# Fitting a minibinder to human Retrotransposon Gag-like protein 8C

This site poses a problem of mixed chemistry. Its helices and loops display leucines, isoleucines and valine, which favor burial away from water, alongside arginines and lysine, whose positive charges need water or a polar partner. The target is human Retrotransposon Gag-like protein 8C, and the design facing it is a 94-residue minibinder.

Target sequence: MDGRVQLIKALLALPIRPATRRWRNPIPFPETFDGDTDRLPEFIVQTGSYMFVDENTFSSDALKVTFLITRLTGPALQWVIPYIKKESPLLNDYRGFLAEMKRVFGWEEDEDF

Starting binder: SSYLEDMMKLVRIMRRYMRVRFLSPEEVDVIFEGLPGVPERRVIISDKIFLRLVDLALEALDRFEELGGRGEEEILREFERRFIAEAREILRAQ

Predicted complex (target, then binder):
């Protein structure tokens, strides 16, 4: 599947600014992420929380990953562009995309329970 | 202008004329609005038909890359004109 087509479709379906719709998401619209390692955990929690309460909007991995991409700026945005151009399978794999962000932007080791 | 910024400019134009909900891999729920001479209208169209609109955006993206940012205003104006025409044709065929 053409990654550009998936991205355009997702951008047409997703909110690209704070809610102006009939129903408002009670979770604050997520802040952007510029690649600052110290801010990655907050970014993941904020975006994850926002998407979790609005399953109707975020109904596929492609929509979730595209939403994350709209929140990227600076070095983080520059990092993702090759994935878009190469039509990476990660564009359709939310958990895989998060894992790649963690690897690239330095999230510390996973902890077992 | 970056690749994602160019894509967003095209999407912003598309969003002036339609609101979209993807019902399934096969069907798209579209509300067309703001088209010259056409009242607001909701249709369910096939993904194949919807892709005719997306393909116009892909062509414009290719032109952005080829021209290195030159002629951005003309590319956007031509895209908008073609988008409106194609949307009107899709509605006429419904």
């Amino acid at each position: 599947m053409d990654g550009r087509v998936q991205l355009i479709k997702a951008l047409l379906a997703l909110p690209i600014r704070p809610a102006t719709r009939r129903w408002r998401n009670p979770i604050p619209f997520p802040e952007t992420f510029d690649g600052d390692t110290d801010r990655l955990p907050e970014f993941i929690v904020q975006t994850g929380s926002y998407m979790f309460v609005d399953e109707n909007t975020f109904s596929s991995d492609a929509l979730k990953v595209t939403f994350l991409i709209t929140r990227l700026t600076g070095p983080a945005l520059q990092w993702v562009i090759p994935y878009i151009k190469k039509e990476s399978p990660l564009l359709n794999d939310y958990r895989g995309f998060l894992a790649e962000m963690k690897r690239v932007f330095g999230w510390e080791e996973d902890e077992d329970f | 202008s970056s690749y994602l910024e160019d894509m967003m400019k095209l999407v912003r134009i598309m969003r002036r004329y339609m609101r979209v909900r993807f019902l399934s891999p096969e069907e798209v729920d579209v509300i067309f609005e703001g088209l010259p001479g056409v009242p607001e209208r909701r249709v369910i169209i096939s993904d194949k038909i919807f892709l005719r609109l997306v393909d116009l955006a892909l062509e414009a993206l290719d032109r952005f890359e080829e021209l290195g940012g030159r002629g951005e205003e003309e590319i956007l104006r031509e895209f908008e004109r073609r988008f409106i025409a194609e949307a009107r044709e899709i509605l006429r065929a419904q």

Every structure and binding outcome here is computed rather than measured. Each step mutates the running best, which begins as the starting binder, and is compared with it. Mutations are always in the binder.

## Step 1: Met8Phe, Arg15Gln and Ala57Val

Is the variant with Met8Phe, Arg15Gln and Ala57Val predicted to bind less or more avidly than the running best? About equally avidly, so the starting binder stays.

In the binder's first helix, Phe8 keeps methionine's contacts with target Leu11 and Ile16 and adds Thr70. Gln15 rests against target Leu12 but lacks arginine's hydrogen bonds to the target backbone. In the second helix, Val57 meets target Ile8 more fully than alanine does. These changes may offset one another, or each may matter little.

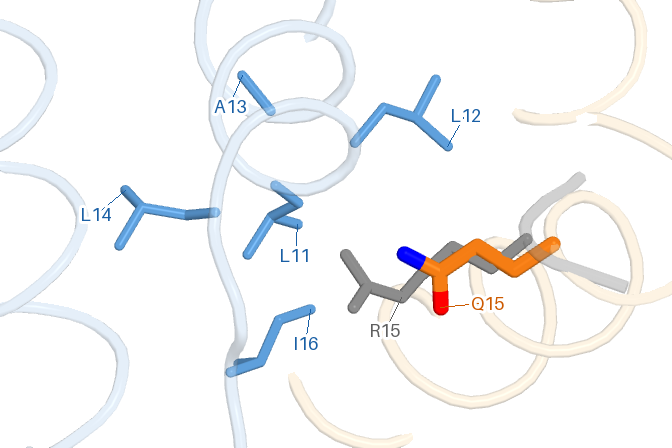
Arg15Gln near target Leu11, Leu12 and Leu14, with the old side chain gray, the new one orange and the target's residues blue. In every panel, a dashed line is a polar contact in that particular model; the description keeps to bonds found in a majority of the models.

## Step 2: Val11Gly, Leu58Trp and Asp62Tyr

With Val11Gly, Leu58Trp and Asp62Tyr, is the binder expected to hold onto the target as well as before? No, it holds far less well, and all three are dropped.

In the running best, Val11 lies against target Leu11 and Leu12, while Leu58 contacts target Arg4 and Asp62 forms a salt bridge with it. The variant cannot be placed reliably on the target. Glycine's missing side chain and poor support for helices, the aromatic bulk and the lost charge could each contribute.

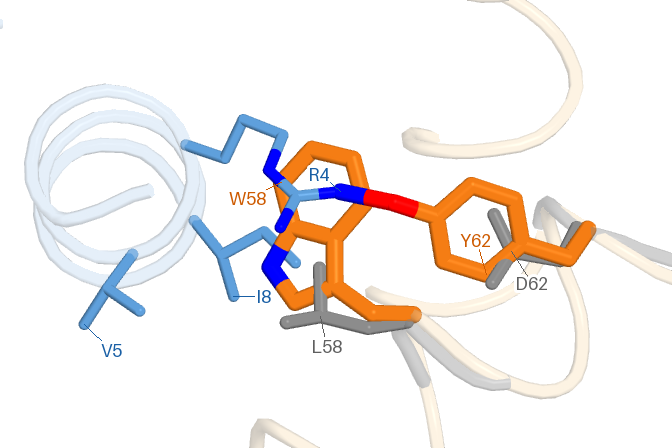
Leu58Trp and Asp62Tyr near target Arg4, Val5 and Ile8, with the old binder overlaid on the new pose.

## Step 3: Ala85Glu

Does the Ala85Glu variant lose predicted affinity? No, affinity is roughly preserved, and the running best stands.

Neither alanine nor glutamate makes lasting contact with the target from this position in the binder's third helix, which probably explains why the added charge matters little.

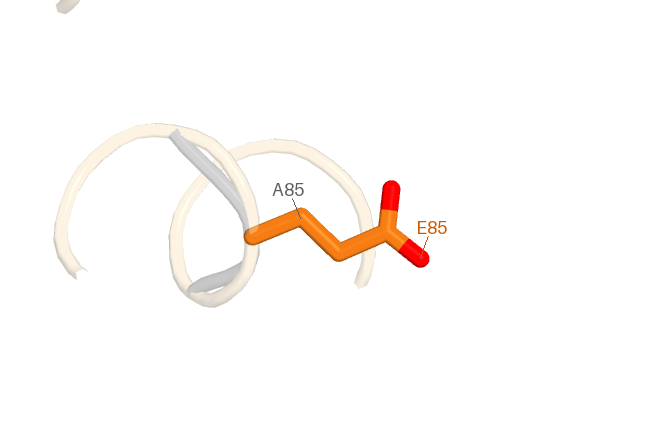
Ala85Glu, with the old binder overlaid on the new pose and no target residue close enough to draw.

## Step 4: Ser2Asn

After Ser2Asn, does modelled binding go down? No, it goes up slightly, and Asn2 joins the running best.

Serine, in the loop at the binder's start, has no consistent target partner. The longer asparagine just brushes target Leu77, Gln78 and Ile81, a light contact that may account for the small gain.

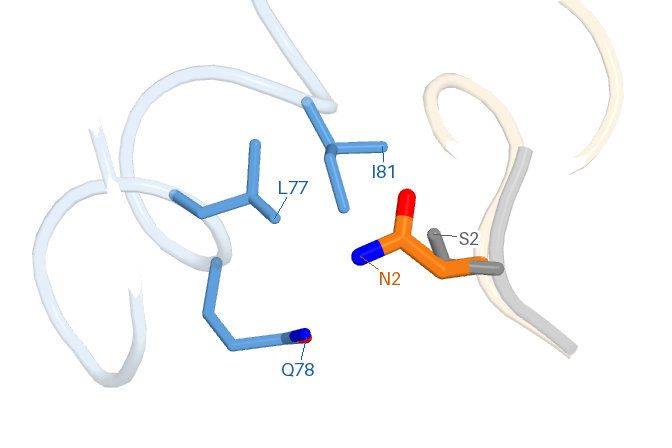
Ser2Asn beside target Leu77, Gln78 and Ile81.

## Step 5: Arg15Gln and Asp47Gln

Do Arg15Gln and Asp47Gln make predicted binding less or more avid? It is about equally avid, and neither is kept.

Binder Arg15 hydrogen-bonds to the backbone of target Leu11, Leu12 and Leu14, whereas Gln15 only grazes the first two. In the binder's second helix, Gln47 replaces a salt bridge to target Lys9 with a hydrogen bond. Neither binder charge appears essential.

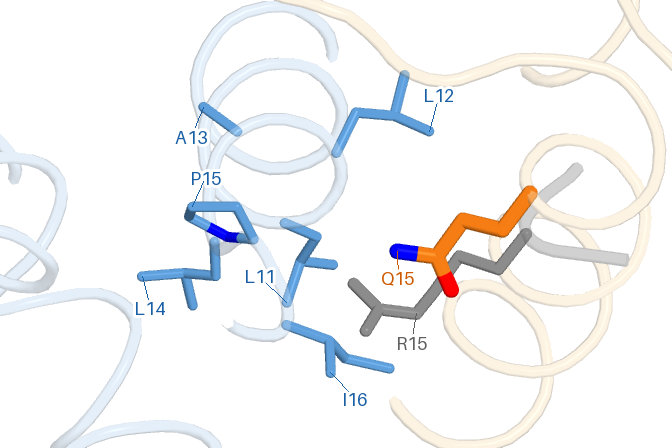
Arg15Gln beside the target stretch from Leu11 to Ile16.

## Step 6: Met7Trp, Met14Phe and Leu51Tyr

With Met7Trp, Met14Phe and Leu51Tyr, does the modelled binder still hold on as well? No, it holds less well, so the set is discarded.

In the binder's first helix, Trp7 meets the same target residues as methionine (Arg4, Leu7, Ile8 and Leu11), and Phe14 keeps target Leu12 but loses Ile8. Tyr51, in the second helix, leans on target Val5. Binder Val11 and Met18 lose target Leu12, although Val20 gains it. The rigid rings may disturb the fit, but none can be blamed alone.

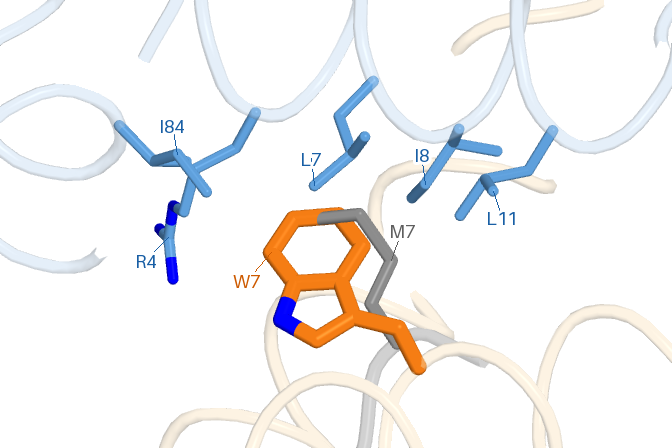
Met7Trp among target Arg4, Leu7, Ile8 and Leu11.

## Step 7: Arg19Ala

Does Arg19Ala cost the binder predicted affinity? No, affinity is about the same, and the running best keeps arginine.

At this stage, neither side chain engages the target consistently from the binder's first strand. Contacts with target Ile16 and Ala13 lapse elsewhere, apparently at little cost.

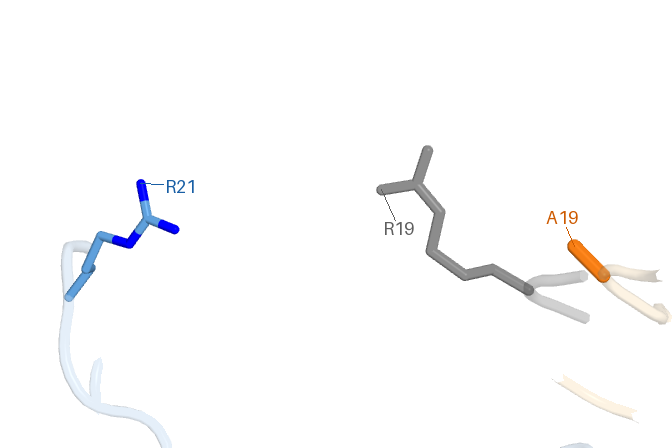
Arg19Ala near target Arg21.

## Step 8: Leu58Trp

After Leu58Trp alone, does computed binding go down? Yes, it goes down, and leucine stays.

Tryptophan keeps the second helix's contact with target Arg4 and adds Ile8. However, binder Met14, Arg15 and Phe22 lose target Ile8, Ile16 and Ala13, respectively. The large ring may gain its local contact by shifting the rest of the interface.

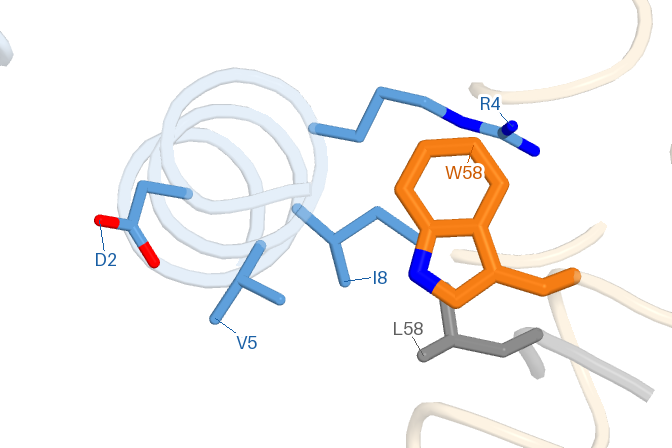
Leu58Trp near target Asp2, Arg4, Val5 and Ile8.

## Step 9: Leu4Tyr and Leu51Gln

Is the variant with Leu4Tyr and Leu51Gln expected to bind less or more avidly? Far more avidly, and it becomes the running best.

Leu4, early in the binder's first helix, touches target Ile69 and Leu77. Tyrosine keeps these and also reaches target Leu11, Ile81 and Ile84. Gln51 settles against target Val5, which leucine only skims. A broad ring spanning a hydrophobic patch is a plausible explanation, though this step cannot separate the two mutations.

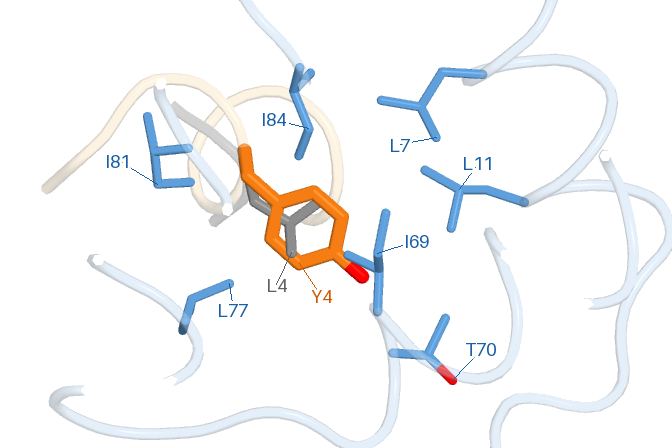
Leu4Tyr among target Leu11, Ile69, Leu77, Ile81 and Ile84.

## Step 10: Tyr3Asp, Met14Ile and Val54Met

With Tyr3Asp, Met14Ile and Val54Met, is the predicted hold as good as before? Yes, and even better, so all three are carried forward.

Asp3, in the binder's first helix, gives up tyrosine's contacts with target Arg4 and Lys85. Ile14 still meets target Leu12, and Met54, in the second helix, still meets target Val5 and Ile8. The contacts do not explain the gain, although a negative charge near those basic target residues could help at a distance.

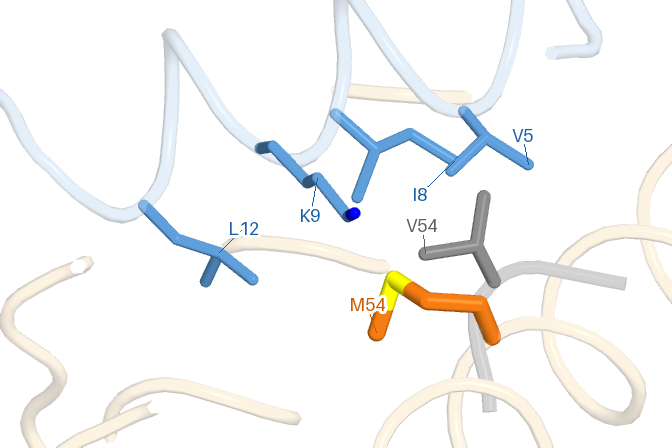
Val54Met near target Val5, Ile8, Lys9 and Leu12.

## Step 11: Tyr4Ile and Gly37Asp

Does the variant with Tyr4Ile and Gly37Asp lose computed affinity? Yes, a great deal is lost, and both mutations are rejected.

Of the target patch that tyrosine covers, Ile4 reaches only Leu77. Binder position 37 lies in a loop with no regular target contact before or after. Reduced packing at position 4 is the likelier cause, although replacing a loop glycine can strain a fold.

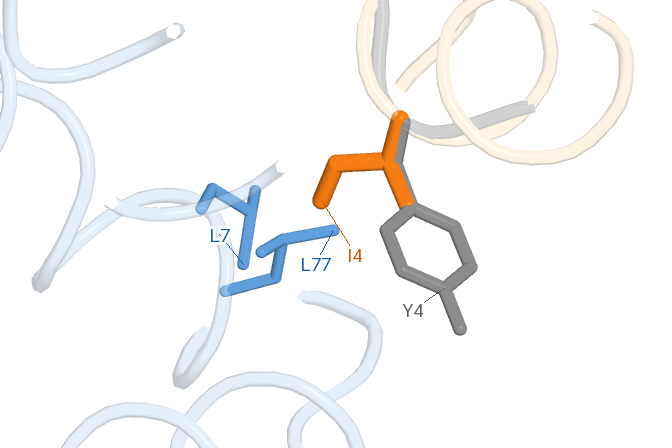
Tyr4Ile near target Leu7 and Leu77, with the old binder overlaid on the new pose.

## Step 12: Phe22Gln

After Phe22Gln, does predicted binding fall? Yes, it falls, and phenylalanine stays.

From the binder's first strand, Phe22 lies against target Lys9 and Ala13, while glutamine scarcely reaches Lys9. Lysine has a long hydrocarbon stem beneath its charge, and a ring probably covers that stem and the nearby alanine better than a polar amide does.

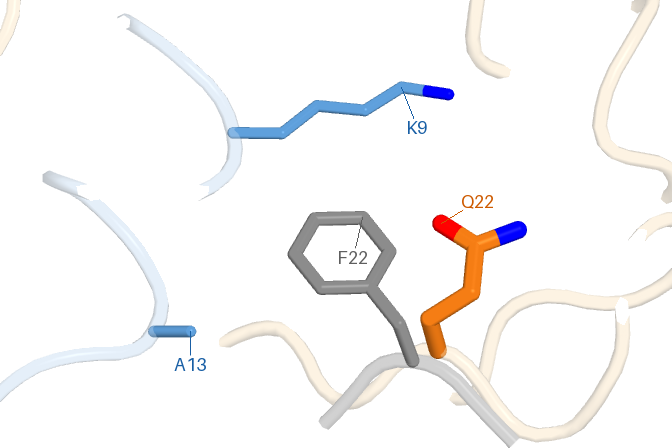
Phe22Gln beside target Lys9 and Ala13.

## Step 13: Phe22Tyr

Is the Phe22Tyr variant predicted to bind less or more avidly? About equally avidly, leaving the running best unchanged.

Tyrosine preserves the packing against target Lys9 and Ala13 and adds a hydrogen bond to the Lys9 backbone. The ring seems to be what counts, perhaps because the new bond merely replaces one with water.

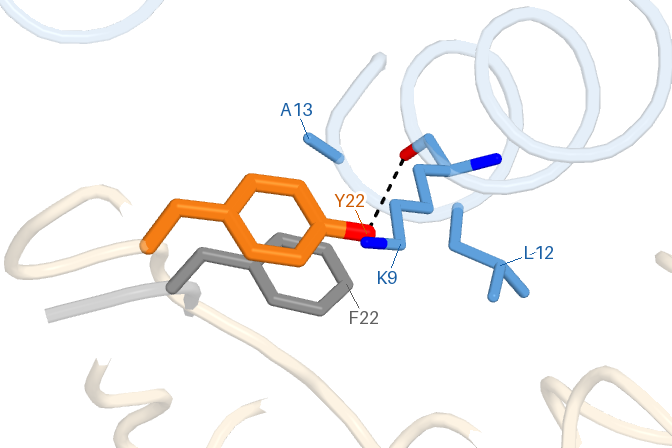
Phe22Tyr beside target Lys9, Leu12 and Ala13.

## Step 14: Val11Leu, Arg15Met and Glu33Gln

With Val11Leu, Arg15Met and Glu33Gln, is the binder expected to hold on as well as before? No, it holds far less well, and none is kept.

No trustworthy arrangement of this complex emerges, so the cause is uncertain. Leucine may crowd the spot where binder Val11 meets target Leu11 and Leu12, and methionine's side chain cannot donate arginine's hydrogen bonds to the target backbone. Binder Glu33, in a loop, has no stable target contact beforehand.

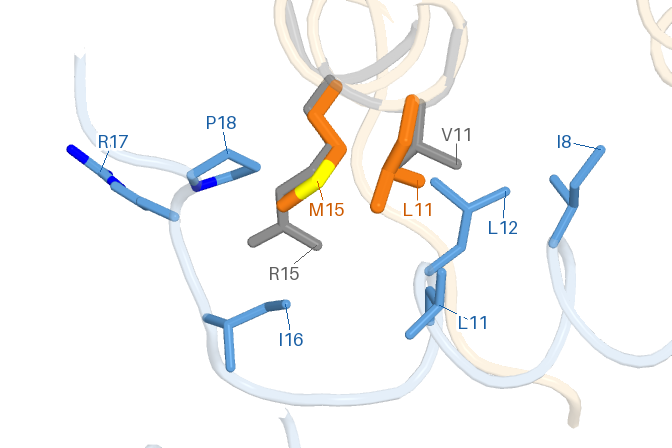
Arg15Met and Val11Leu near target Ile8, Leu11, Leu12 and Ile16, with the old binder overlaid on the new pose.

## Step 15: Met54Val

Does the Met54Val variant lose predicted affinity? No, it gains affinity and becomes the running best.

Valine touches target Val5 and Ile8 just as methionine does, and binder Met7 regains target Leu11. The compact side chain may let the helices seat better. This reversal also suggests that the gain in step 10 comes from Tyr3Asp, Met14Ile or both, with an unfavorable mutation riding along.

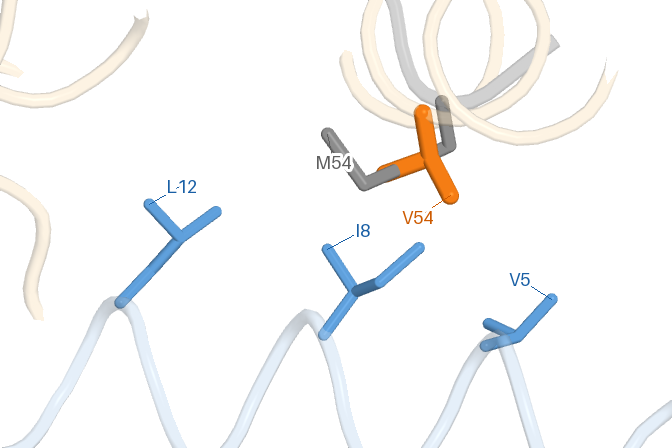
Met54Val near target Val5, Ile8 and Leu12.

## Step 16: Arg15Tyr and Phe22Tyr

After Arg15Tyr and Phe22Tyr, does modelled binding go down? Yes, it goes down, so the pair is set aside.

Tyr15 rests on target Leu12, Ile16 and Arg17 and keeps the hydrogen bond to the Leu11 backbone, but loses those to Leu12 and Leu14. Tyr22 now only grazes target Lys9, and binder Tyr4 loses target Leu11. Since Phe22Tyr alone is neutral in an earlier design, suspicion falls on Tyr15 or the combination.

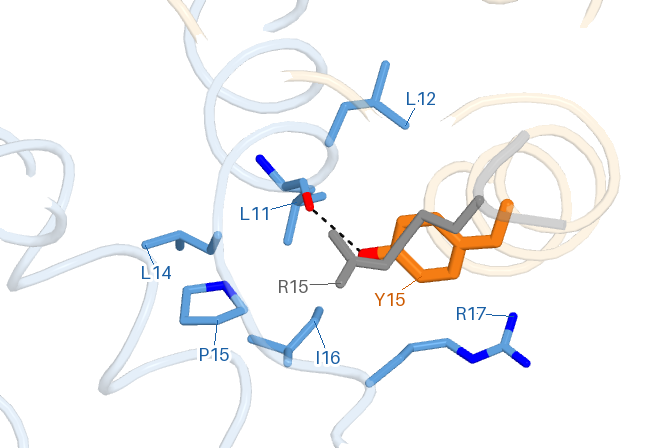
Arg15Tyr near target Leu11, Leu12, Leu14, Ile16 and Arg17.

## Step 17: Tyr4Ile

Does Tyr4Ile alone make computed binding less or more avid? Far less avid, and tyrosine stays.

The variant has no dependable placement from which to read contacts. With binder Gly37 untouched, this step shows that replacing Tyr4 is enough for a large predicted loss. Short, branched isoleucine presumably cannot span target Leu11, Ile69, Leu77, Ile81 and Ile84 as the ring does.

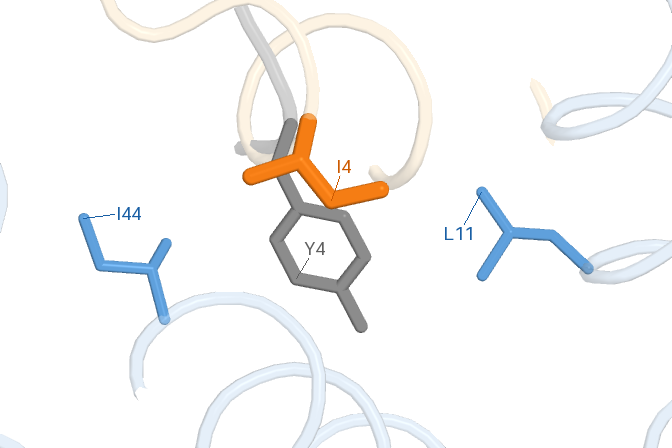
Tyr4Ile near target Leu11 and Ile44, with the old binder overlaid on the new pose.

## Step 18: Leu58Asp

Is the Leu58Asp variant predicted to hold onto the target as well as before? No, it holds far less well, and leucine is retained.

Binder Leu58 sits against target Arg4 and Val5. Aspartate might seem a natural partner for arginine, but this variant's position on the target is unresolved. The spot probably needs nonpolar cover for the valine and the arginine's stem, where burying a charge would be costly.

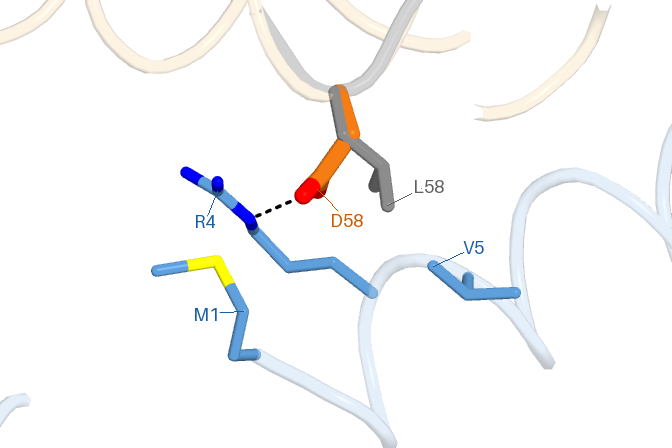
Leu58Asp near target Met1, Arg4 and Val5, with the old binder overlaid on the new pose.

## Step 19: Arg15Gln

After Arg15Gln alone, does predicted binding go down? No, it stays about level, and the running best keeps arginine.

Glutamine retains the hydrogen bond to the backbone of target Leu14 and the contact with Ile16, while losing the bonds to Leu11 and Leu12. It also removes a positive charge near target Arg21, which may compensate.

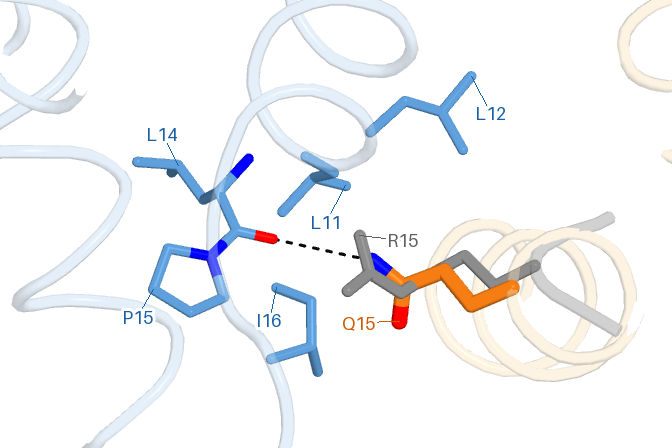
Arg15Gln near target Leu11, Leu12, Leu14 and Ile16.

## The resulting design

The best design overall comes from step 15 and is predicted to bind far better than the start, with a confidently modelled interface. It carries Ser2Asn, Tyr3Asp, Leu4Tyr, Met14Ile and Leu51Gln.

Final binder: SNDYEDMMKLVRIIRRYMRVRFLSPEEVDVIFEGLPGVPERRVIISDKIFQRLVDLALEALDRFEELGGRGEEEILREFERRFIAEAREILRAQ

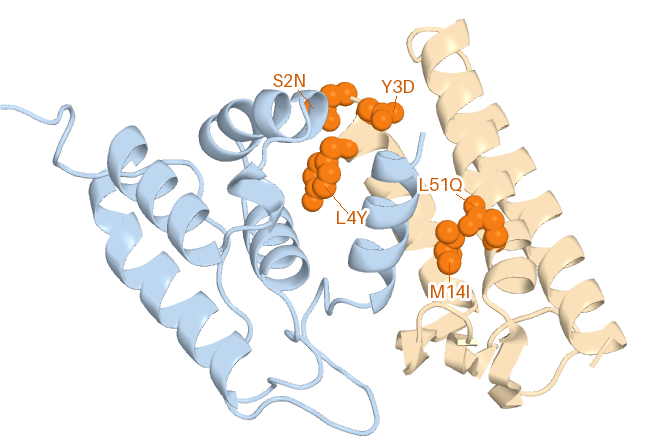
The final complex, with the target pale blue, the binder pale orange and the side chains that differ from the start as orange spheres.

## What this target wants from a binder

The predictions favor hydrophobic side chains sized to their sites. The clearest case is tyrosine at binder position 4, spread across target Leu11, Ile69, Leu77, Ile81 and Ile84. Binder Met7, Met8, Val11 and Ile14 continue the nonpolar face along target Leu7, Ile8, Leu11 and Leu12. On the binder's second helix, the favored residues are compact valine at 54 and medium-sized leucine at 58, while strand position 22 does best with an aromatic ring.

Among the polar residues, binder Asn2 helps slightly, and position 15 accepts arginine or glutamine, both flexible hydrogen-bond donors. In the final model, binder Glu33, Glu40, Asp47 and Asp62 form salt bridges with target Arg21, Arg22, Lys9 and Arg4, respectively, though no step isolates their value.

The predictions argue against isoleucine at binder position 4, glutamine at 22, methionine at 54, and tryptophan or aspartate at 58. More tentatively, because the mutations come in groups, they discourage resizing Val11, placing methionine or tyrosine at 15, and loading positions 7, 14 and 51 with rings together.